# Editing a nanobody against a YCII-related protein

The target is a YCII-related domain-containing protein from Blautia.

Target sequence: MKYVLIFSDGESIEAETCETRKEAHEKMVKSYEKYYPEDQNETWADMSYLGEESALLYLNGDGTCCWSIYAV

Starting nanobody binder, numbered sequentially along its chain: QVQLQESGGGLVQAGGSLRLSCAASAALSDNYFYGWYRQAPGKERAAAAAADHNGETRAADSVKGRFTISRDNAKNTVYLQMNSLKPEDTAVYYCAAFDFFSASFSYWGQGTQVTVSS

Modelled complex:
């Protein structure tokens, strides 16, 4: 059984196949933390979230990143 | 075009409960994250609760434990159950659909007013 981690920044879509849900989730968390702005506005932080199979990150109101995990 | 229509707002006493409904004009899509957002007078719109395409739900810290989002795919409807309401919950509540592939909000409802009196 495989899992796909999908990332979108509104300009491009990236997909990565993972062997386990745990692997996909760990990659999602690392990617979310990598994109997280150091000076993130509190309003945009409240609109952002990091979940188990999806995530949504606002970049100080300058754009959005999102992640989604699918079983394939 | 998908249309979102909120209902269930109104005036309620502090400590009370309300259930908001967001009816979609088409079947709820697995490509969308559906959420409830609220805007109090003079403030920016903020997230209240959301459900993703897999059914995982989240609530903002300020409403955690009090608000619960759910979705009914058969009725094309998203719900927000609001319990233990406080005067600071007074706001216009909007339903919205976020498209994961375009990383943007595709649709917003017109909003429903919730007023919590002390």
């Amino acid at each position: 059984m495989k899992y796909v981690l999908i990332f979108s920044d509104g300009e491009s879509i990236e997909a990565e196949t993972c062997e386990t849900r745990k692997e996909a989730h760990e990659k999602m968390v690392k990617s979310y933390e990598k994109y997280y702005p150091e000076d993130q506005n509190e309003t945009w932080a409240d609109m952002s979230y990091l979940g188990e199979e999806s995530a949504l990150l606002y970049l100080n109101g300058d754009g959005t990143c999102c992640w989604s995990i699918y079983a394939v | 075009q998908v249309q979102l229509q909120e209902s269930g707002g109104g005036l309620v006493q502090a400590g009370g409960s309300l259930r908001l409904s967001c009816a979609a004009s088409a079947a709820l899509s697995d490509n969308y994250f559906y959420g409830w957002y609220r805007q109090a007078p003079g403030k920016e719109r903020a997230a209240a609760a959301a459900a993703d395409h897999n059914g995982e739900t989240r609530a903002a810290d300020s409403v955690k434990g009090r608000f619960t989002i759910s979705r009914d795919n058969a009725k094309n409807t998203v719900y927000l159950q609001m319990n233990s309401l406080k005067p600071e919950d007074t706001a216009v509540y909007y339903c919205a659909a976020f498209d994961f592939f375009s990383a943007s909000f595709s649709y917003w409802g017109q909003g429903t007013q919730v007023t919590v009196s002390s």

All structures and binding effects here are computed predictions that only experiments could confirm.

## 1. Mutant F98G, F100Q

Problem: In the binder's CDR3 loop, Phe98 rests on target Leu56, Thr64 and Cys66, and Phe100 on target Ser54, Cys66 and Ser68. What do F98G and F100Q do together?

Solution: The modelled interface deteriorates, so the starting design remains the current lead. No reliable binding geometry emerges. Removing both rings probably leaves the target's strands poorly covered.

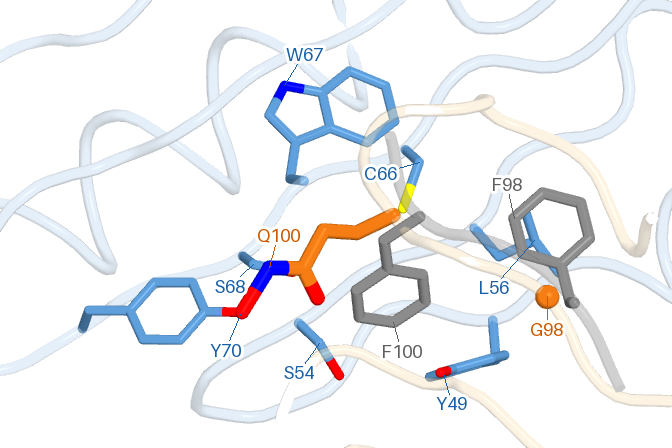
F98G and F100Q near target Leu56, Cys66 and Ser68, with old side chains gray, new ones orange and target residues blue. Only one of the repeated predictions is pictured each time, with dashes for its possible hydrogen bonds; the description keeps to bonds found in a majority of the models.

## 2. Mutant S29G

Problem: Binder Ser29, in CDR1, makes no consistent contact with the target. What follows from S29G?

Solution: The edit is predicted to strengthen binding greatly and joins the current lead. Gly29 also lacks persistent contacts, but binder Phe101 gains target Tyr70, while contacts with target Thr64 and Asp9 lapse. Glycine's backbone freedom may let the loops settle differently.

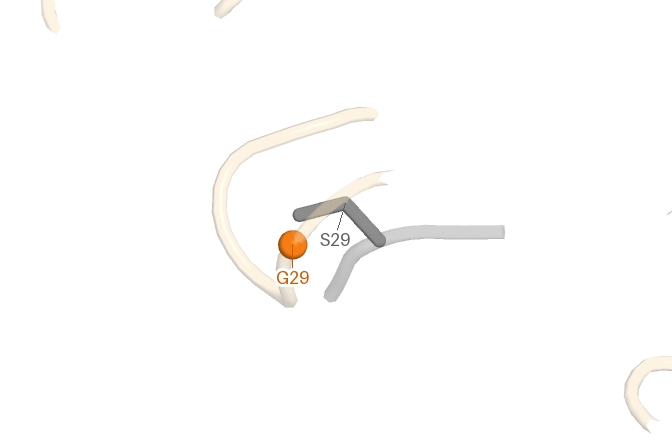
S29G, with the old binder overlaid on the new pose and no target residue near enough to draw.

## 3. Mutant F100Y

Problem: Binder Phe100 covers target Ser54, Cys66 and Ser68. How does adding a hydroxyl through F100Y fare?

Solution: It comes out far behind in the prediction. Tyr100 touches the same residues, so the contacts offer no explanation. Its hydroxyl may be buried without a partner.

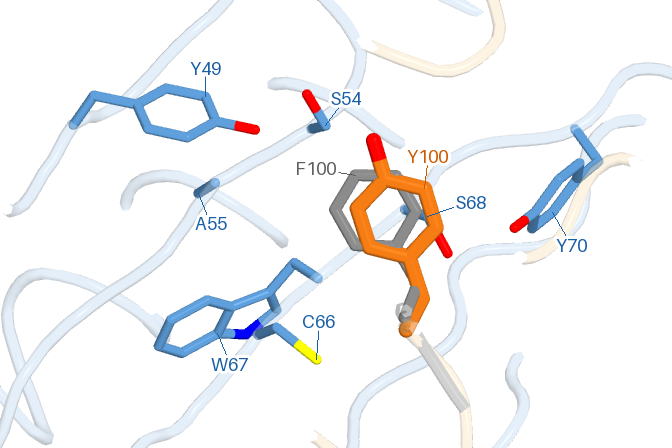
F100Y beside target Ser54, Cys66 and Ser68.

## 4. Mutant F98Y

Problem: Binder Phe98 now lies against target Leu56 and Cys66. What does F98Y do?

Solution: The modelled interaction gets much weaker. Tyr98 keeps both partners and hydrogen-bonds to target Thr64, but other contacts shift, and binder Phe101 leaves target Tyr70. Accommodating the hydroxyl may displace the binder.

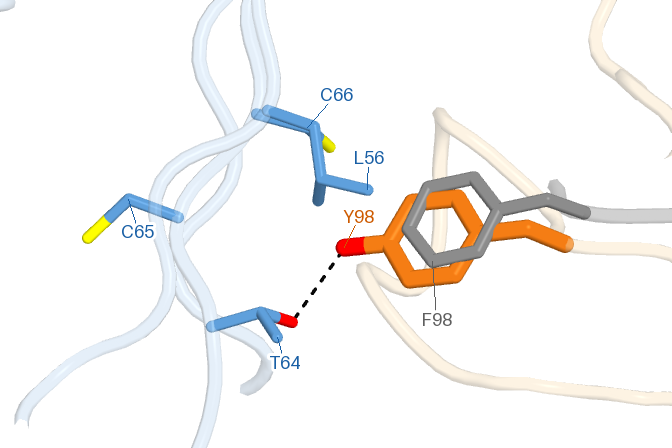
F98Y beside target Leu56, Thr64 and Cys66.

## 5. Mutant A103Q

Problem: Binder Ala103, in CDR3, touches target Ser8. What happens when A103Q brings a longer, polar side chain?

Solution: This mutant is expected to be a much weaker binder. Its placement on the target is uncertain, and glutamine may simply need more room than the site offers.

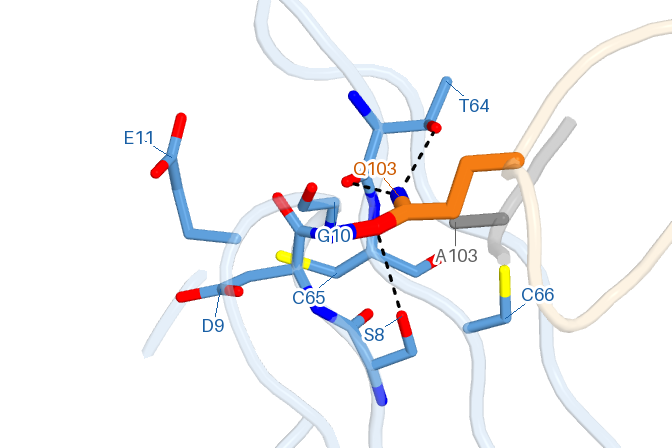
A103Q near target Ser8, Asp9 and Thr64.

## 6. Mutant F98L, A103S

Problem: Binder Phe98 meets target Leu56 and Cys66, and binder Ala103 meets target Ser8. How do F98L and A103S fare?

Solution: The modelled interface deteriorates sharply. Leu98 retains the ring's partners, while Ser103 trades its contact for a backbone hydrogen bond to target Thr64. Looser packing is plausible, but either edit could be responsible.

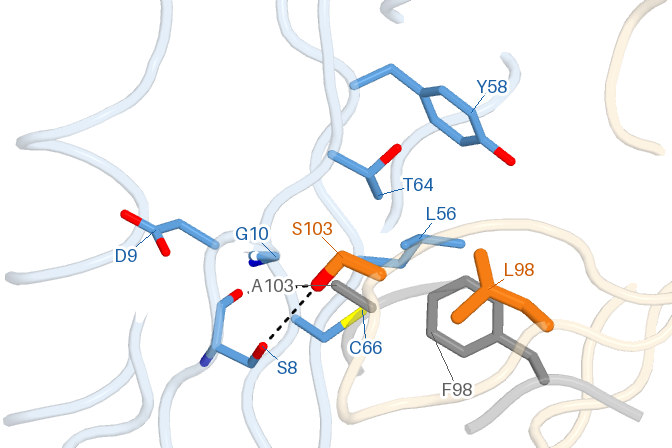
F98L and A103S near target Ser8, Leu56, Thr64 and Cys66.

## 7. Mutant H53Y

Problem: Binder His53, in CDR2, contacts target Glu53 and Tyr70 and hydrogen-bonds to the backbone of target Ile69. What does H53Y change?

Solution: It is predicted to weaken binding greatly. Tyr53 instead touches target Ser54 and hydrogen-bonds to target Tyr70 and, through its backbone, Tyr49. The larger ring apparently cannot reproduce histidine's bond and repositions the loop.

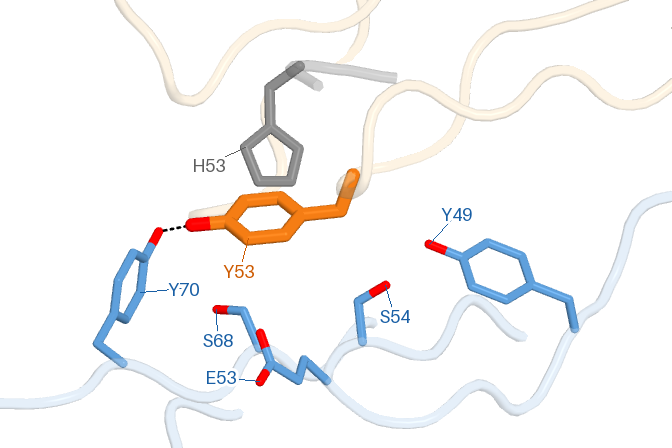
H53Y near target Tyr49, Glu53 and Tyr70, with the old binder overlaid on the new pose.

## 8. Mutant D52S, F100I

Problem: Binder Asp52, in CDR2, hydrogen-bonds to target Ser54, which binder Phe100 covers along with Cys66 and Ser68. What comes of D52S with F100I?

Solution: The pair comes out far behind in the prediction. Ser52 only grazes the target, and Ile100 no longer reaches target Ser54. Both edits loosen the hold on that serine, a possible shared cause.

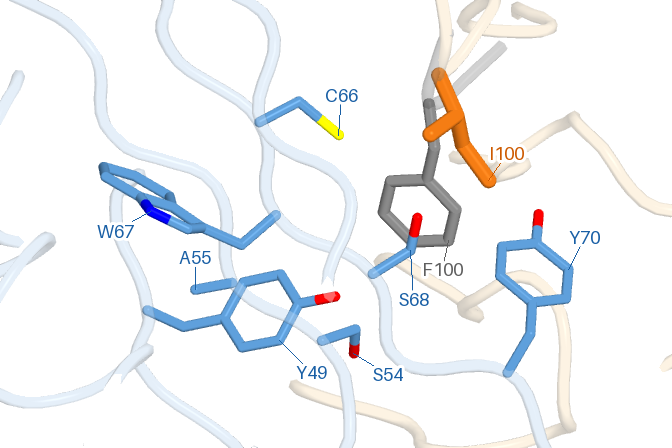
F100I beside target Ser54, Cys66 and Ser68.

## 9. Mutant R58L

Problem: Binder Arg58, in CDR2, leans on target Tyr49. How does the hydrophobic edit R58L fare?

Solution: The modelled interaction gets much weaker, and no dependable pose is found. Leucine may lack the flat, polar group that suits this tyrosine.

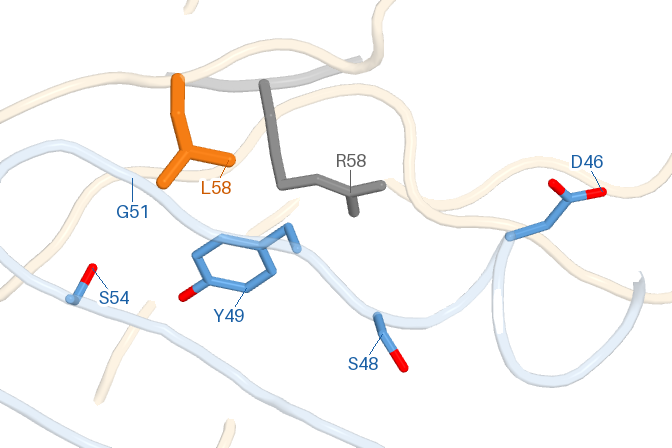
R58L near target Asp46 and Tyr49.

## 10. Mutant F100Q

Problem: Binder Phe100 spans target Ser54, Cys66 and Ser68. What does F100Q do alone?

Solution: A much weaker binder is expected. Gln100 hydrogen-bonds to target Ser68 and Tyr70 but leaves Ser54 and Cys66. The polar bonds seem a poor exchange for a ring lying across the strands.

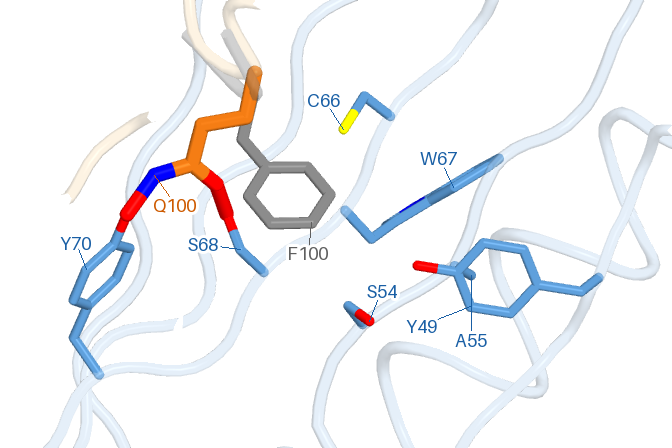
F100Q beside target Ser54, Cys66, Ser68 and Tyr70.

## 11. Mutant F101M

Problem: Binder Phe101, in CDR3, nestles among target Ile6, Ile13 and Tyr70, its backbone hydrogen-bonded to target Ser8. What is the effect of F101M?

Solution: The modelled interface deteriorates greatly, and the binder cannot be placed reliably. Flexible methionine probably fills this hydrophobic patch less well than a rigid ring.

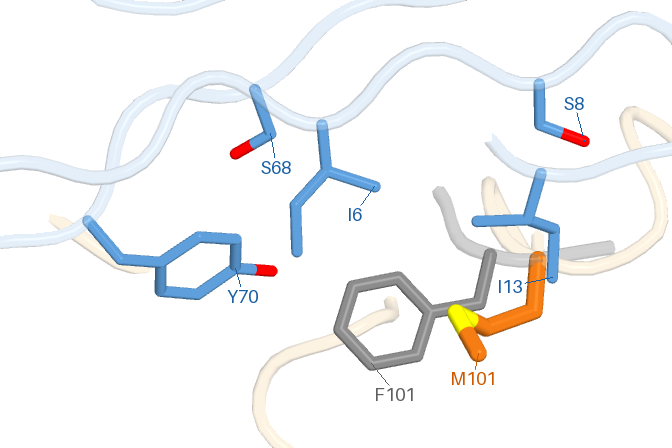
F101M among target Ile6, Ile13 and Tyr70.

## 12. Mutant F33E, N54S

Problem: Binder Phe33, in CDR1, only brushes target Tyr49 and Leu56. Binder Asn54, in CDR2, hydrogen-bonds to target Glu53. How do F33E and N54S fare?

Solution: This mutant comes out ahead in the prediction and becomes the current lead. Glu33 hydrogen-bonds to target Tyr49, binder Ser54 rests against target Glu53, and binder Phe100 gains target Trp67. Turning an underused ring into a polar partner may help, though neither edit is tested alone.

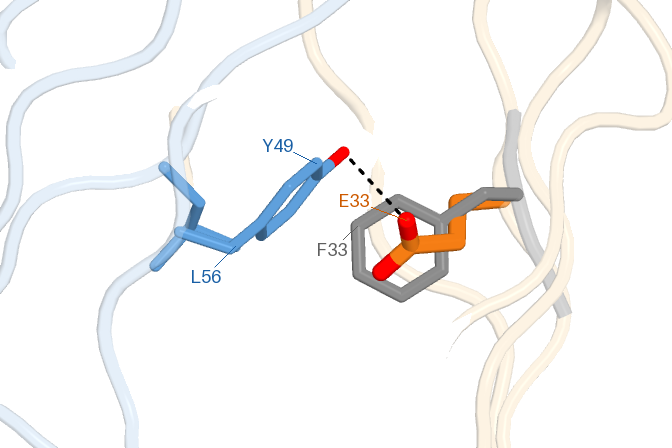
F33E beside target Tyr49 and Leu56.

## 13. Mutant S54R

Problem: Binder Ser54 touches the acidic target Glu53. What happens when S54R adds a positive charge?

Solution: The edit is predicted to weaken binding. Arg54 forms a salt bridge with target Glu53 and hydrogen-bonds to the backbone of target Ile69, but binder Asp52 loses target Ser54 and binder His53 loses target Glu53. Disturbing these neighbours probably outweighs the gains.

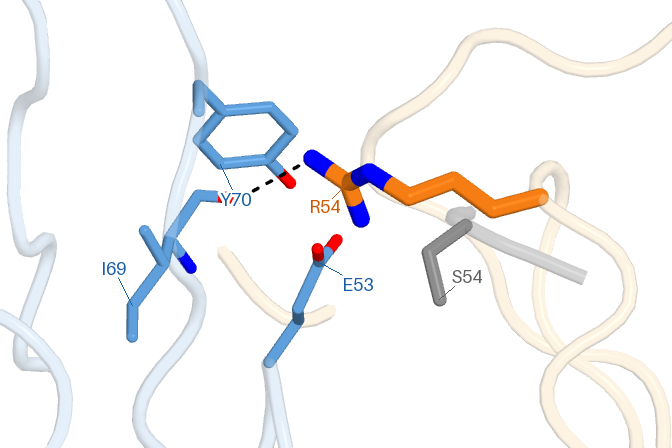
S54R near target Glu53, Ile69 and Tyr70.

## 14. Mutant F98L

Problem: Binder Phe98 sits against target Leu56 and Cys66. What does F98L do by itself?

Solution: The modelled interaction gets weaker. Leu98 keeps both partners and new contacts form with target Met47 and Tyr58, but binder Asp30 and Glu33 lose their hydrogen bonds to the target. The smaller side chain may let the binder tilt.

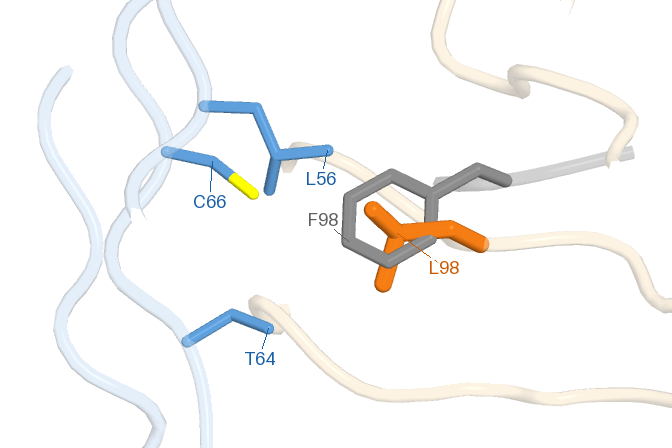
F98L beside target Leu56, Thr64 and Cys66.

## 15. Mutant E33F, S102G

Problem: Binder Glu33 hydrogen-bonds to target Tyr49, while binder Ser102, in CDR3, skims target Ser8 and Gly10. What follows from E33F with S102G?

Solution: The pair falls far behind in the prediction, with no trustworthy arrangement of the complex. Losing the glutamate's bond could matter, as could a floppier CDR3.

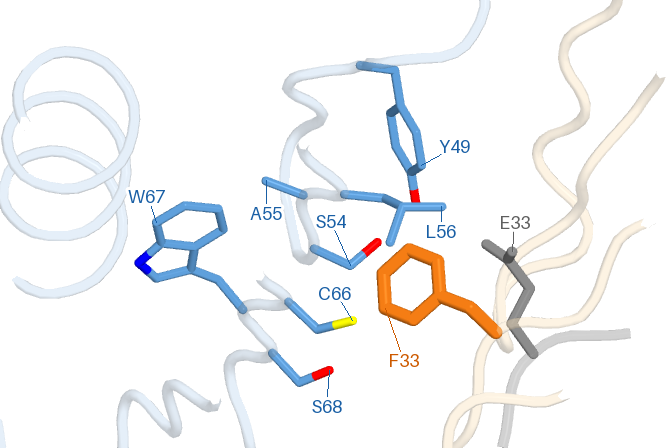
E33F near target Tyr49, Ser54 and Leu56.

## 16. Mutant D30Y, F101I

Problem: Binder Asp30, in CDR1, touches target Tyr70 and makes a backbone hydrogen bond to it. Binder Phe101 contacts target Ile6, Ser8, Ile13 and Tyr70. What do D30Y and F101I do?

Solution: They are predicted to weaken binding greatly. Tyr30 touches target Tyr70 without the bond, and Ile101 keeps only target Ile6 and Ser8. Reduced contact around Tyr70 may be the cause, and both edits contribute to that reduction.

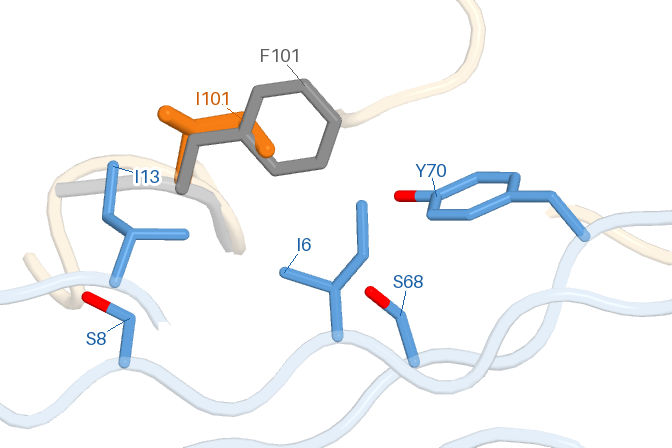
F101I among target Ile6, Ile13 and Tyr70.

## 17. Mutant R58H

Problem: Binder Arg58 lies against target Tyr49. How does R58H fare?

Solution: The modelled interface improves, and R58H enters the current lead. His58 keeps the tyrosine contact, while binder Glu33, Ala47 and Phe98 gain packing against target Tyr49, Met47 and Thr64, respectively. Histidine is flat and polar like arginine's tip, unlike leucine, and its compactness may allow a closer fit.

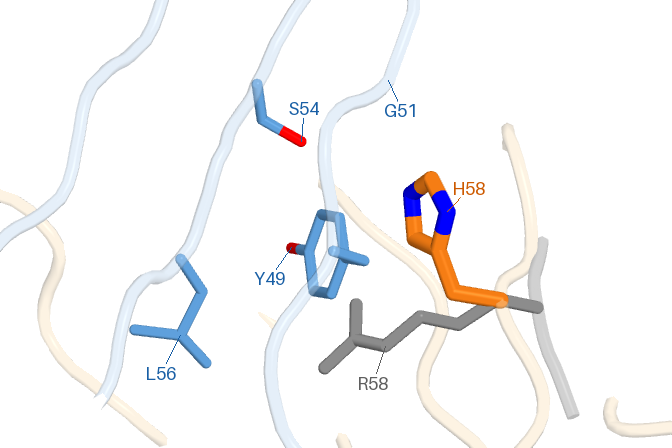
R58H near target Tyr49, Gly51 and Leu56.

## 18. Mutant D30L, F101D

Problem: Binder Asp30 and Phe101 make backbone hydrogen bonds to target Tyr70 and Ser8, respectively, and the ring touches target Ile6, Ile13 and Tyr70. What comes of D30L with F101D?

Solution: This mutant is expected to be a weaker binder. Both backbone bonds survive, but Asp101 retains only Ile13 of the ring's partners. A charge in that hydrophobic patch is a likely cost, though D30L may contribute.

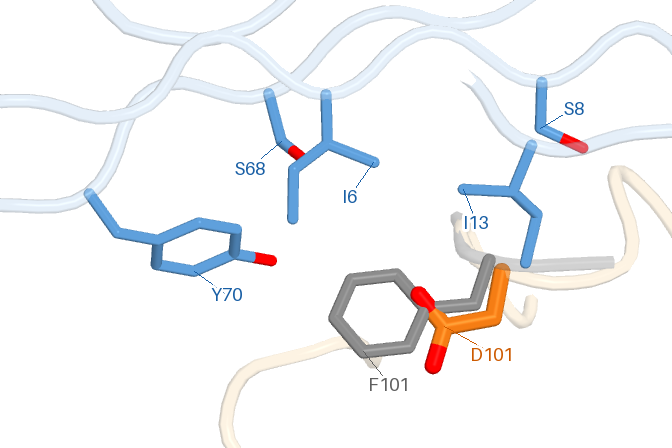
F101D among target Ile6, Ser8, Ile13 and Tyr70.

## What this target wants from a binder

The best design carries S29G, F33E, N54S and R58H, and is predicted to bind far more strongly than the start, in a confidently modelled complex.

Final sequence: QVQLQESGGGLVQAGGSLRLSCAASAALGDNYEYGWYRQAPGKERAAAAAADHSGETHAADSVKGRFTISRDNAKNTVYLQMNSLKPEDTAVYYCAAFDFFSASFSYWGQGTQVTVSS

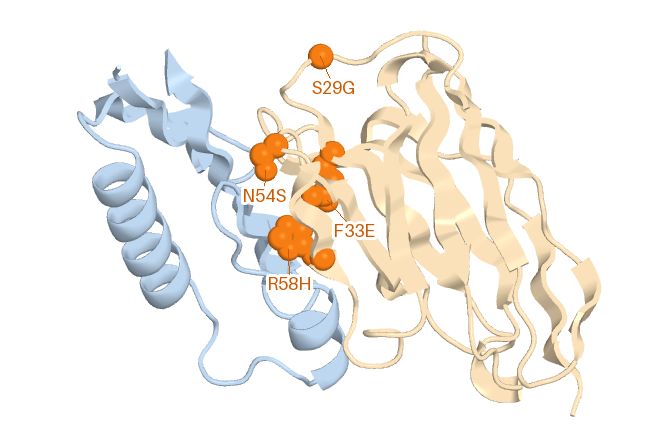
The whole final complex, with the target pale blue, the binder pale orange and side chains that differ from the start as orange spheres.

The predictions favor phenylalanine at three CDR3 positions: 98 against target Leu56 and Cys66, 100 across target Ser54, Cys66 and Ser68, and 101 among target Ile6, Ile13 and Tyr70. Every mutant that alters one of these rings falls behind, even when it only adds a hydroxyl.

Around this core, they favor polar partners: binder Glu33 and His58 at target Tyr49, binder Asp52 at target Ser54, and binder His53 at the backbone of target Ile69. Small residues suit binder positions 29 (glycine), 54 (serine) and 103 (alanine), although the gain from binder Ser54 and Glu33 is seen only as a pair.

The predictions argue against leucine at binder position 58, tyrosine at 53, and long side chains at 54 or 103. They also caution against adding a hydrogen bond or salt bridge at the expense of existing packing.